# Mutating a minibinder against a HEPN AbiU2-like protein

The target was a HEPN AbiU2-like domain-containing protein from Flavobacteriaceae.

Target sequence: MDEKTTERLLKNYYNARKSWEGWCYLNNIHLKKNNSSIREYVDQNELLYHCRYLLLKDLHIELYKIIKDKNSTSRDNIFKLLRSIGSKEAIQLINELNDFKSELDSLTNTRDKFYAHLDEDYEDFLKSFEIENYYKTFEYIESAIMILGKEKELKELLKKIPSRDEFELKI

Starting binder sequence: MTKKEMLDQIQKAVNQLEQFEDPDDFDSQMKDFEAMAKYVRNSDEYSDEDKKELLKEIEKAIKLAKKEKKKVEKKIKKEKNN

This is the structural model for those sequences.
Amino acid sequence: MDEKTTERLLKNYYNARKSWEGWCYLNNIHLKKNNSSIREYVDQNELLYHCRYLLLKDLHIELYKIIKDKNSTSRDNIFKLLRSIGSKEAIQLINELNDFKSELDSLTNTRDKFYAHLDEDYEDFLKSFEIENYYKTFEYIESAIMILGKEKELKELLKKIPSRDEFELKI
Amino acid sequence: MTKKEMLDQIQKAVNQLEQFEDPDDFDSQMKDFEAMAKYVRNSDEYSDEDKKELLKEIEKAIKLAKKEKKKVEKKIKKEKNN
């Protein structure tokens, strides 16, 4: 197994997960300490609104690197890595990913829209936003990391990632 | 993975081909079929007879994916010219 390939996957996962946790905090999503004023404060603060938007964009940029099965690049996405392992578990996860294809495509198409800077597409994003697709996508990525034999490294990364419940914006 | 489970997975993937609008999706699915073929060839779970049947079904699936890819490519070309 190529150590550089796995290191890039773990780096992309780490970046995507950090952006997701930060974005969830700034939108008051599934917080243990319920503070409904966080989202309202961010909505009215130009700098924080922009930062929240940048976290969302970075989330989709980093997820794209992981989940987009693109033939024309040497990019190491989870499909390519799972195919190279070719174990029973890898083949089964590929099947689950293919059953989830429309949801994965929604995520990668969102990155393409952000890359094109189409503001009206952000409103369309909000209409089609399904939070469970993001949770499930992270579960699939984490399963792939474990199938690749990197469960220890995944656990170490999860300790480093700030939880949305660890943030504290003073307002 | 049992023979039945593998055949069901192949058939499910074949059924999904008609939904693809992007030619690259066919390439992705063909790579998945090749990974399935590699797993079948290397597995101790199947008799030689079952391996032959499974590999034949995978070959049929790949040929179908190539055929459907060309249909989609022709549809895209016609839409550009109109």

Nothing was measured in the laboratory: all structures and effects on binding were a model's predictions.

## Round 1: Q to G at position 19

Changing Q to G at position 19, in the binder's first helix, increased predicted affinity. Neither residue made a lasting contact with the target. Elsewhere, binder E5 gained a salt bridge to target K88, binder Q9 rearranged its contacts with target I91 and N95, and binder M1 lost touch with target Q92.

Glycine allows more backbone freedom and may have let the binder settle differently, but the contacts offered no direct explanation. This variant became the parent, the design on which further mutations were made.

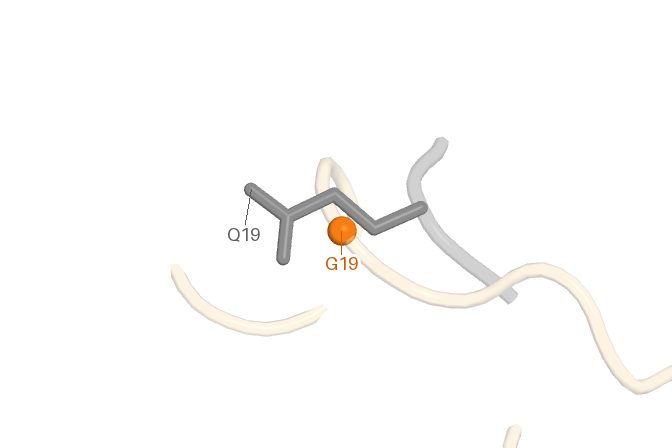
Q to G at position 19, with old in gray and new in orange; target residues, blue in close-ups, were too distant to be drawn here. Throughout, dashed lines are the polar contacts of just the one model drawn; the discussion ignores those that don't recur across predictions.

## Round 2: Q to H at position 9

Predicted binding was much weaker after Q to H at position 9, also in the first helix. The glutamine had rested against target I91 and Q92 and hydrogen-bonded to target N95, partly through its backbone. Histidine still touched Q92 and bonded to N95, but lost the I91 contact and the backbone bond. Links from binder E5 to target K88 and binder K12 to target N95 also disappeared.

The rigid ring may have fitted poorly against this target helix. The parent was kept.

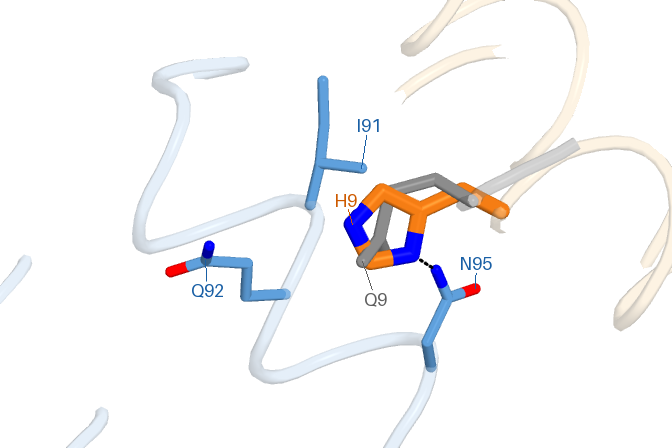
Q to H at position 9, with target I91, Q92 and N95.

## Round 3: Q to I at position 9 and K to E at position 31

Together, Q to I at position 9 and K to E at position 31 were predicted to boost binding. In the binder's second helix, K31 had held a positive charge against the target's positive R83. Glutamate stayed in contact with R83 and formed salt bridges with both it and target K80, although it also lay near the target's negative D69.

Binder I9 leaned on target N95 without glutamine's hydrogen bonds. Binder E5 lost its bridge to target K88, and binder Q16 lost contacts with target N95 and N98. Turning repulsion into attraction plausibly outweighed these losses, but neither mutation was tested alone. Both were carried into the new parent.

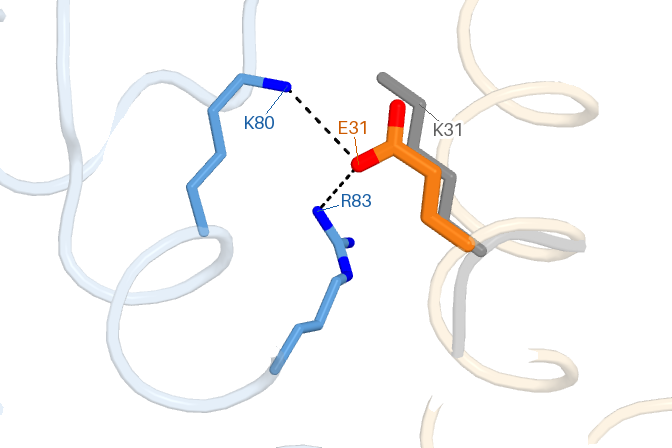
K to E at position 31, with target K80 and R83.

## Round 4: K to R at position 12 and Q to L at position 16

Predicted affinity decreased sharply with K to R at position 12 and Q to L at position 16, both in the first helix. Arginine preserved lysine's salt bridge to target D99. Leucine gave up glutamine's hydrogen bond to D99 and lay against target N98 instead.

Depriving D99 of a polar partner could have been costly, as could arginine's bulkier tip, and the pairing left these causes unseparated. Neither mutation was kept.

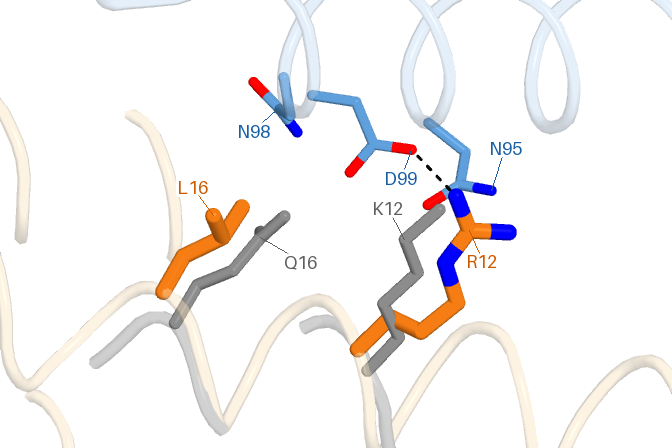
K to R at position 12 and Q to L at position 16, with target N95, N98 and D99.

## Round 5: D to L at position 32

The mutation D to L at position 32, in the second helix, was expected to hurt binding. Aspartate had done three jobs on the target: pairing with the charge of R83, touching I94 and hydrogen-bonding to N98. Leucine retained only the I94 contact, and binder S28 lost its backbone hydrogen bond to R83.

Although binder E5 and Q16 gained contacts, a hydrophobic side chain apparently could not replace the polar links at this site. D32 stayed.

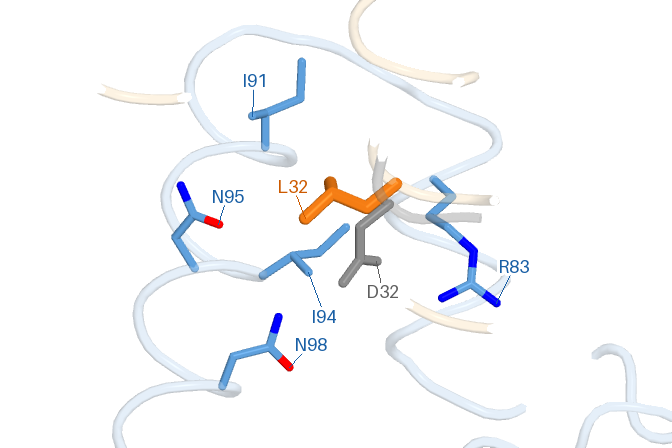
D to L at position 32, with target residues including R83, I94 and N98.

## Round 6: D to N at position 25

With D to N at position 25, early in the second helix, predicted binding was weaker. Aspartate had nestled against target K101 in a salt bridge, whereas asparagine only grazed that lysine. Because the two side chains are similar in size and shape, the missing negative charge was the likely cause. The parent was unchanged.

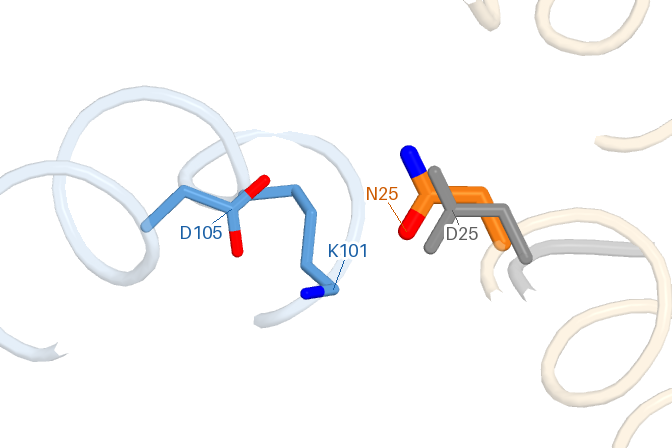
D to N at position 25, with target K101 and D105.

## Round 7: M to A at position 6

Trimming M to A at position 6, in the first helix, was predicted to diminish binding. Methionine had only brushed target I91, and alanine made no persistent target contact, while binder M36 came to rest against I91.

So small a lost contact hardly explained the result. Methionine might instead have helped hold the binder's own helices in place. It was retained.

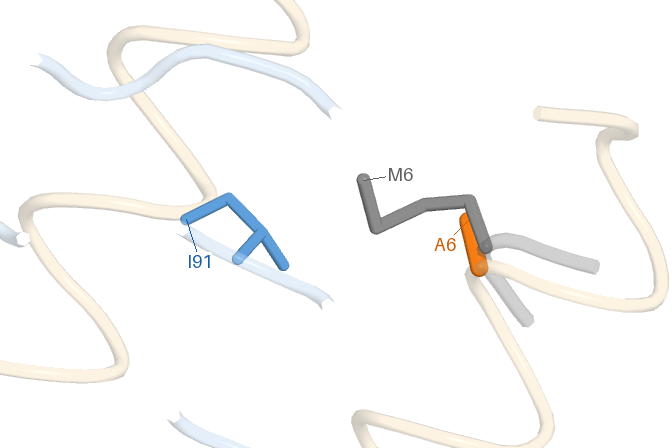
M to A at position 6, with target I91.

## Round 8: M to E at position 6

Changing M to E at position 6 decreased predicted affinity. Like alanine, glutamate lost the faint contact with target I91, which binder M36 then touched. Binder D25 also ceased to lie snugly against target K101.

A small residue and a longer, charged one had now both fared worse, suggesting that methionine's nonpolar bulk mattered. The parent kept M6.

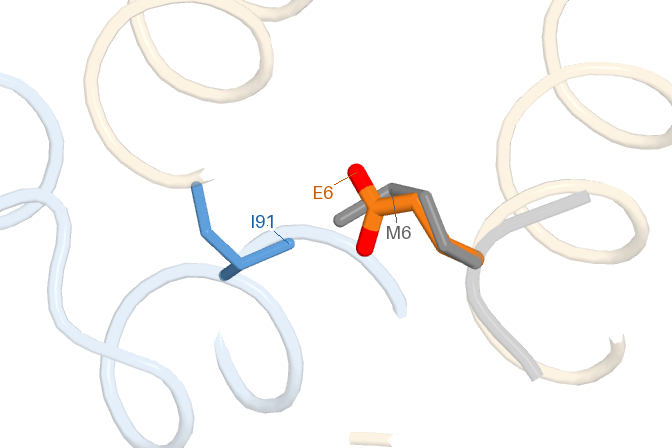
M to E at position 6, with target I91.

## Round 9: S to E at position 28 and Y to R at position 39

Combining S to E at position 28 with Y to R at position 39, both in the second helix, made predicted binding far weaker. In the parent, S28 had hydrogen-bonded to target D69 and, through its backbone, to target R83. Binder Y39 had covered target S87, K88 and I91.

The variant could not be placed reliably on the target, so its contacts were unknown. Glutamate might have been repelled by D69, or arginine by K88, and the loss of the aromatic ring could also have mattered. Both mutations were dropped.

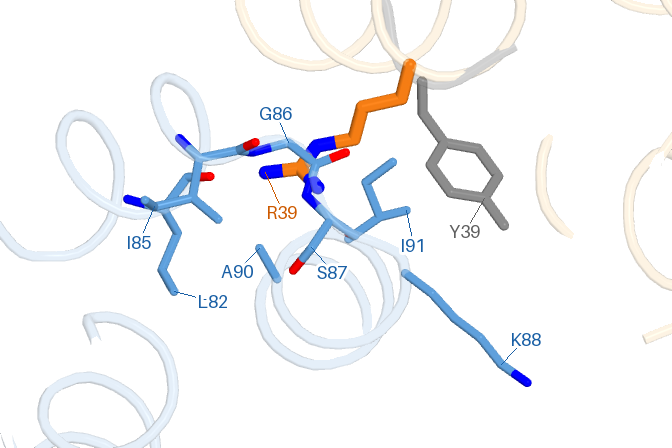
Y to R at position 39, with the variant overlaid on the earlier design's pose, beside target residues including S87, K88 and I91.

## Round 10: K to P at position 12 and E to K at position 31

The pair K to P at position 12 and E to K at position 31 was expected to hurt binding severely. Proline lost the salt bridge to target D99 and found no stable replacement. The restored binder K31 touched target R83 and hydrogen-bonded to target N71, but the bridges to target K80 and R83 were gone.

Both helices thus lost charge pairs, and proline may also have strained the first helix, since it lacks a backbone amide hydrogen. Each mutation's share was unknown, and the parent stood.

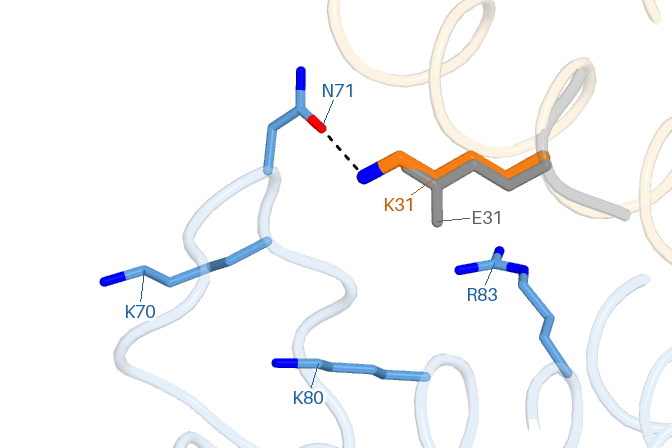
E to K at position 31, with target K70, N71, K80 and R83.

## Round 11: Q to Y at position 16

Predicted affinity decreased with Q to Y at position 16. Tyrosine kept a hydrogen bond to target D99 and added contact with target N98, so the local contacts did not explain the decline. Farther away, binder D25 lost its close fit against target K101, hinting that the ring had shifted the interface. Glutamine remained.

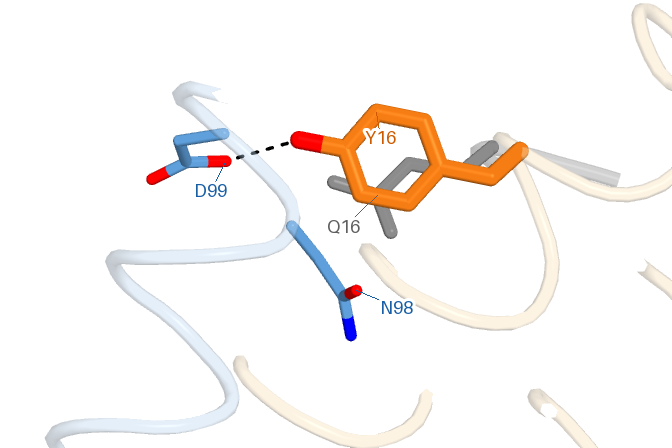
Q to Y at position 16, with target N98 and D99.

## Round 12: I to N at position 9

Swapping I to N at position 9 was predicted to diminish binding. Isoleucine's packing against target N95 gave way to a hydrogen bond with the same residue, and binder D25 again sat less closely against target K101.

A new hydrogen bond need not bring a net gain, because both partners must give up bonds to water. Asparagine also tends to suit helices less well than isoleucine. Either effect might have applied, and I9 was kept.

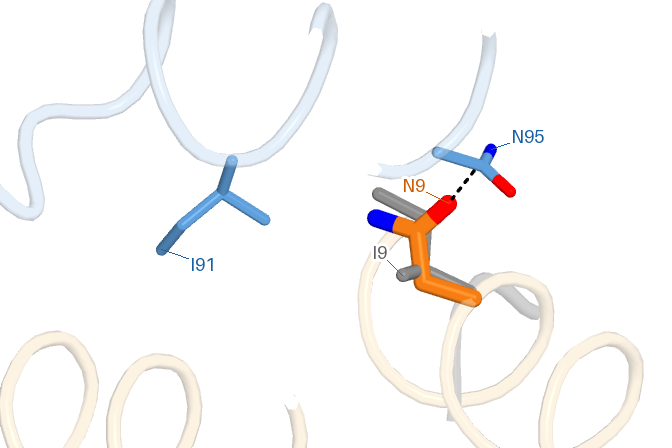
I to N at position 9, with target I91 and N95.

## Round 13: Q to R at position 29

Predicted binding was stronger after Q to R at position 29, in the second helix. Glutamine had scarcely reached target N98, whereas arginine settled against it. No salt bridge appeared, so the benefit plausibly came from the longer side chain's reach. This variant became the parent.

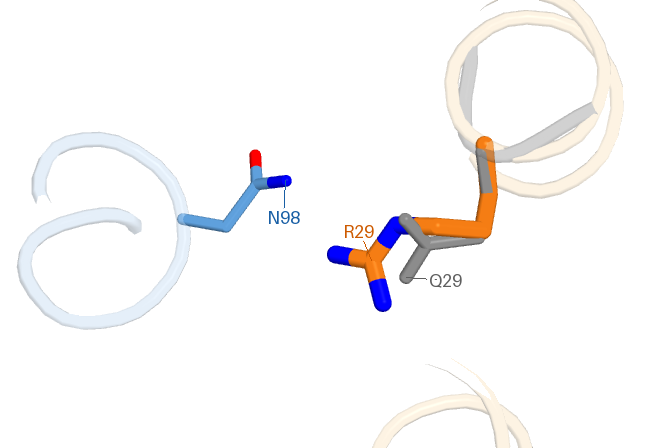
Q to R at position 29, with target N98.

## Round 14: M to Q at position 1 and I to P at position 9

Introducing M to Q at position 1 alongside I to P at position 9 decreased predicted affinity. From the binder's N-terminal loop, methionine had lain across target K88 and I91, while glutamine held no lasting contact. Proline kept isoleucine's contact with target N95 but lost the one with I91 seen in this parent. Binder Q16 also lost its hydrogen bond to target D99.

A new hydrogen bond from binder R29 to target N98 and a salt bridge from binder E45 to target K88 did not compensate. Uncovering I91 or disturbing the first helix could have been responsible. Neither mutation was carried forward.

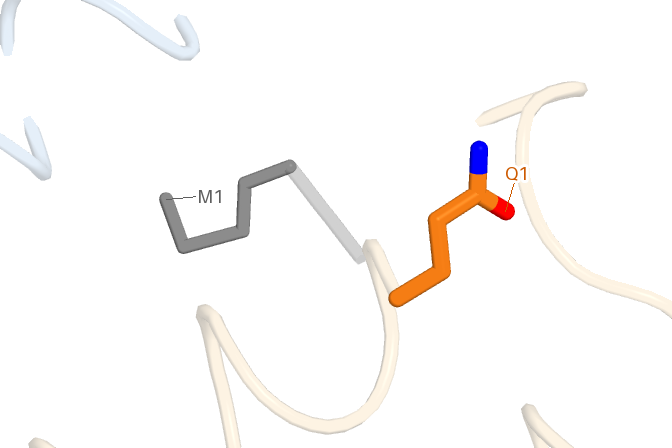
M to Q at position 1, with the old binder overlaid on the new pose and no target residue near enough to draw.

## Round 15: K to M at position 12 and S to Q at position 28

With K to M at position 12 and S to Q at position 28, predicted binding was much weaker. The model found no trustworthy arrangement for this complex, leaving only the parent's contacts as clues. Uncharged methionine could not have kept the salt bridge to target D99, and glutamine may have been too large for serine's place beside target D69 and R83. The effects could not be separated, and the parent was retained.

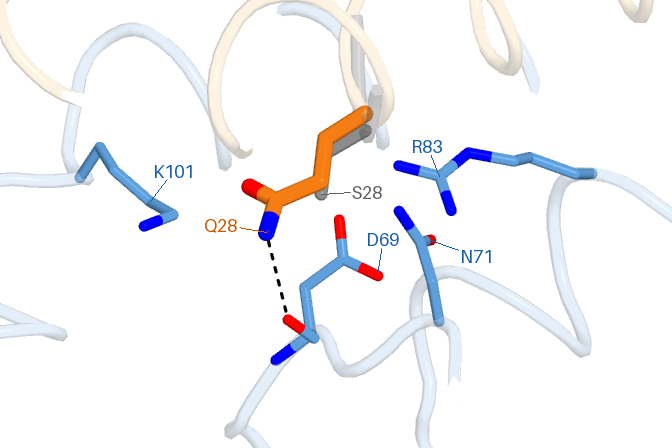
S to Q at position 28, with target D69, N71, R83 and K101.

## The final design

The best design came from round 13. It carried Q to I at position 9, Q to G at position 19, Q to R at position 29 and K to E at position 31. Its predicted binding was far stronger than the starting binder's, and its interface was modelled with confidence.

Final binder sequence: MTKKEMLDIIQKAVNQLEGFEDPDDFDSRMEDFEAMAKYVRNSDEYSDEDKKELLKEIEKAIKLAKKEKKKVEKKIKKEKNN

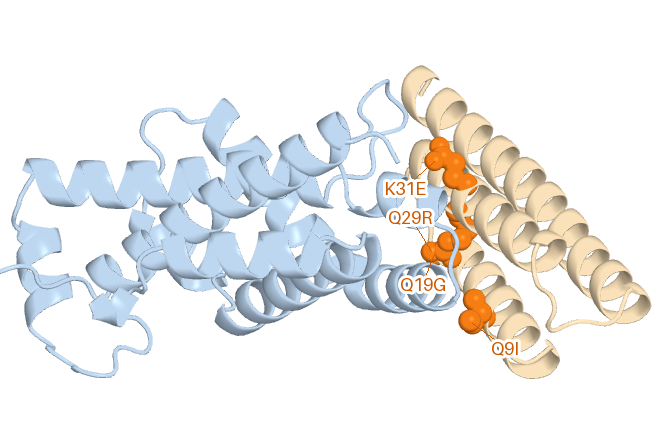
The final complex, with the target in pale blue, the binder in pale orange and side chains that differ from the start as orange spheres.

## What the predictions favored

The predictions favored matching the target's charges patch by patch. On the binder's second helix, this meant acidic side chains: D25 for target K101, E31 for target K80 and R83, and D32 for target R83 and N98. On the first helix, it meant positive K12 and polar Q16 facing target D99.

Nonpolar and aromatic contacts complemented these links. Binder M1, I9 and Y39 gathered around target I91, binder F20 met target K101, and the small binder A35 met target R83. The predictions also favored arginine's long side chain at binder position 29, against target N98, as well as binder M6 and G19, for reasons the contacts left unclear.

The clearest changes to avoid were removing the acid at binder position 25 or 32, shrinking or charging M6, and placing histidine or asparagine at position 9 or tyrosine at position 16. Paired mutations, whose evidence was less direct, also argued against enlarging binder S28, replacing binder M1, K12 or Y39, restoring lysine at position 31, or putting proline in the first helix.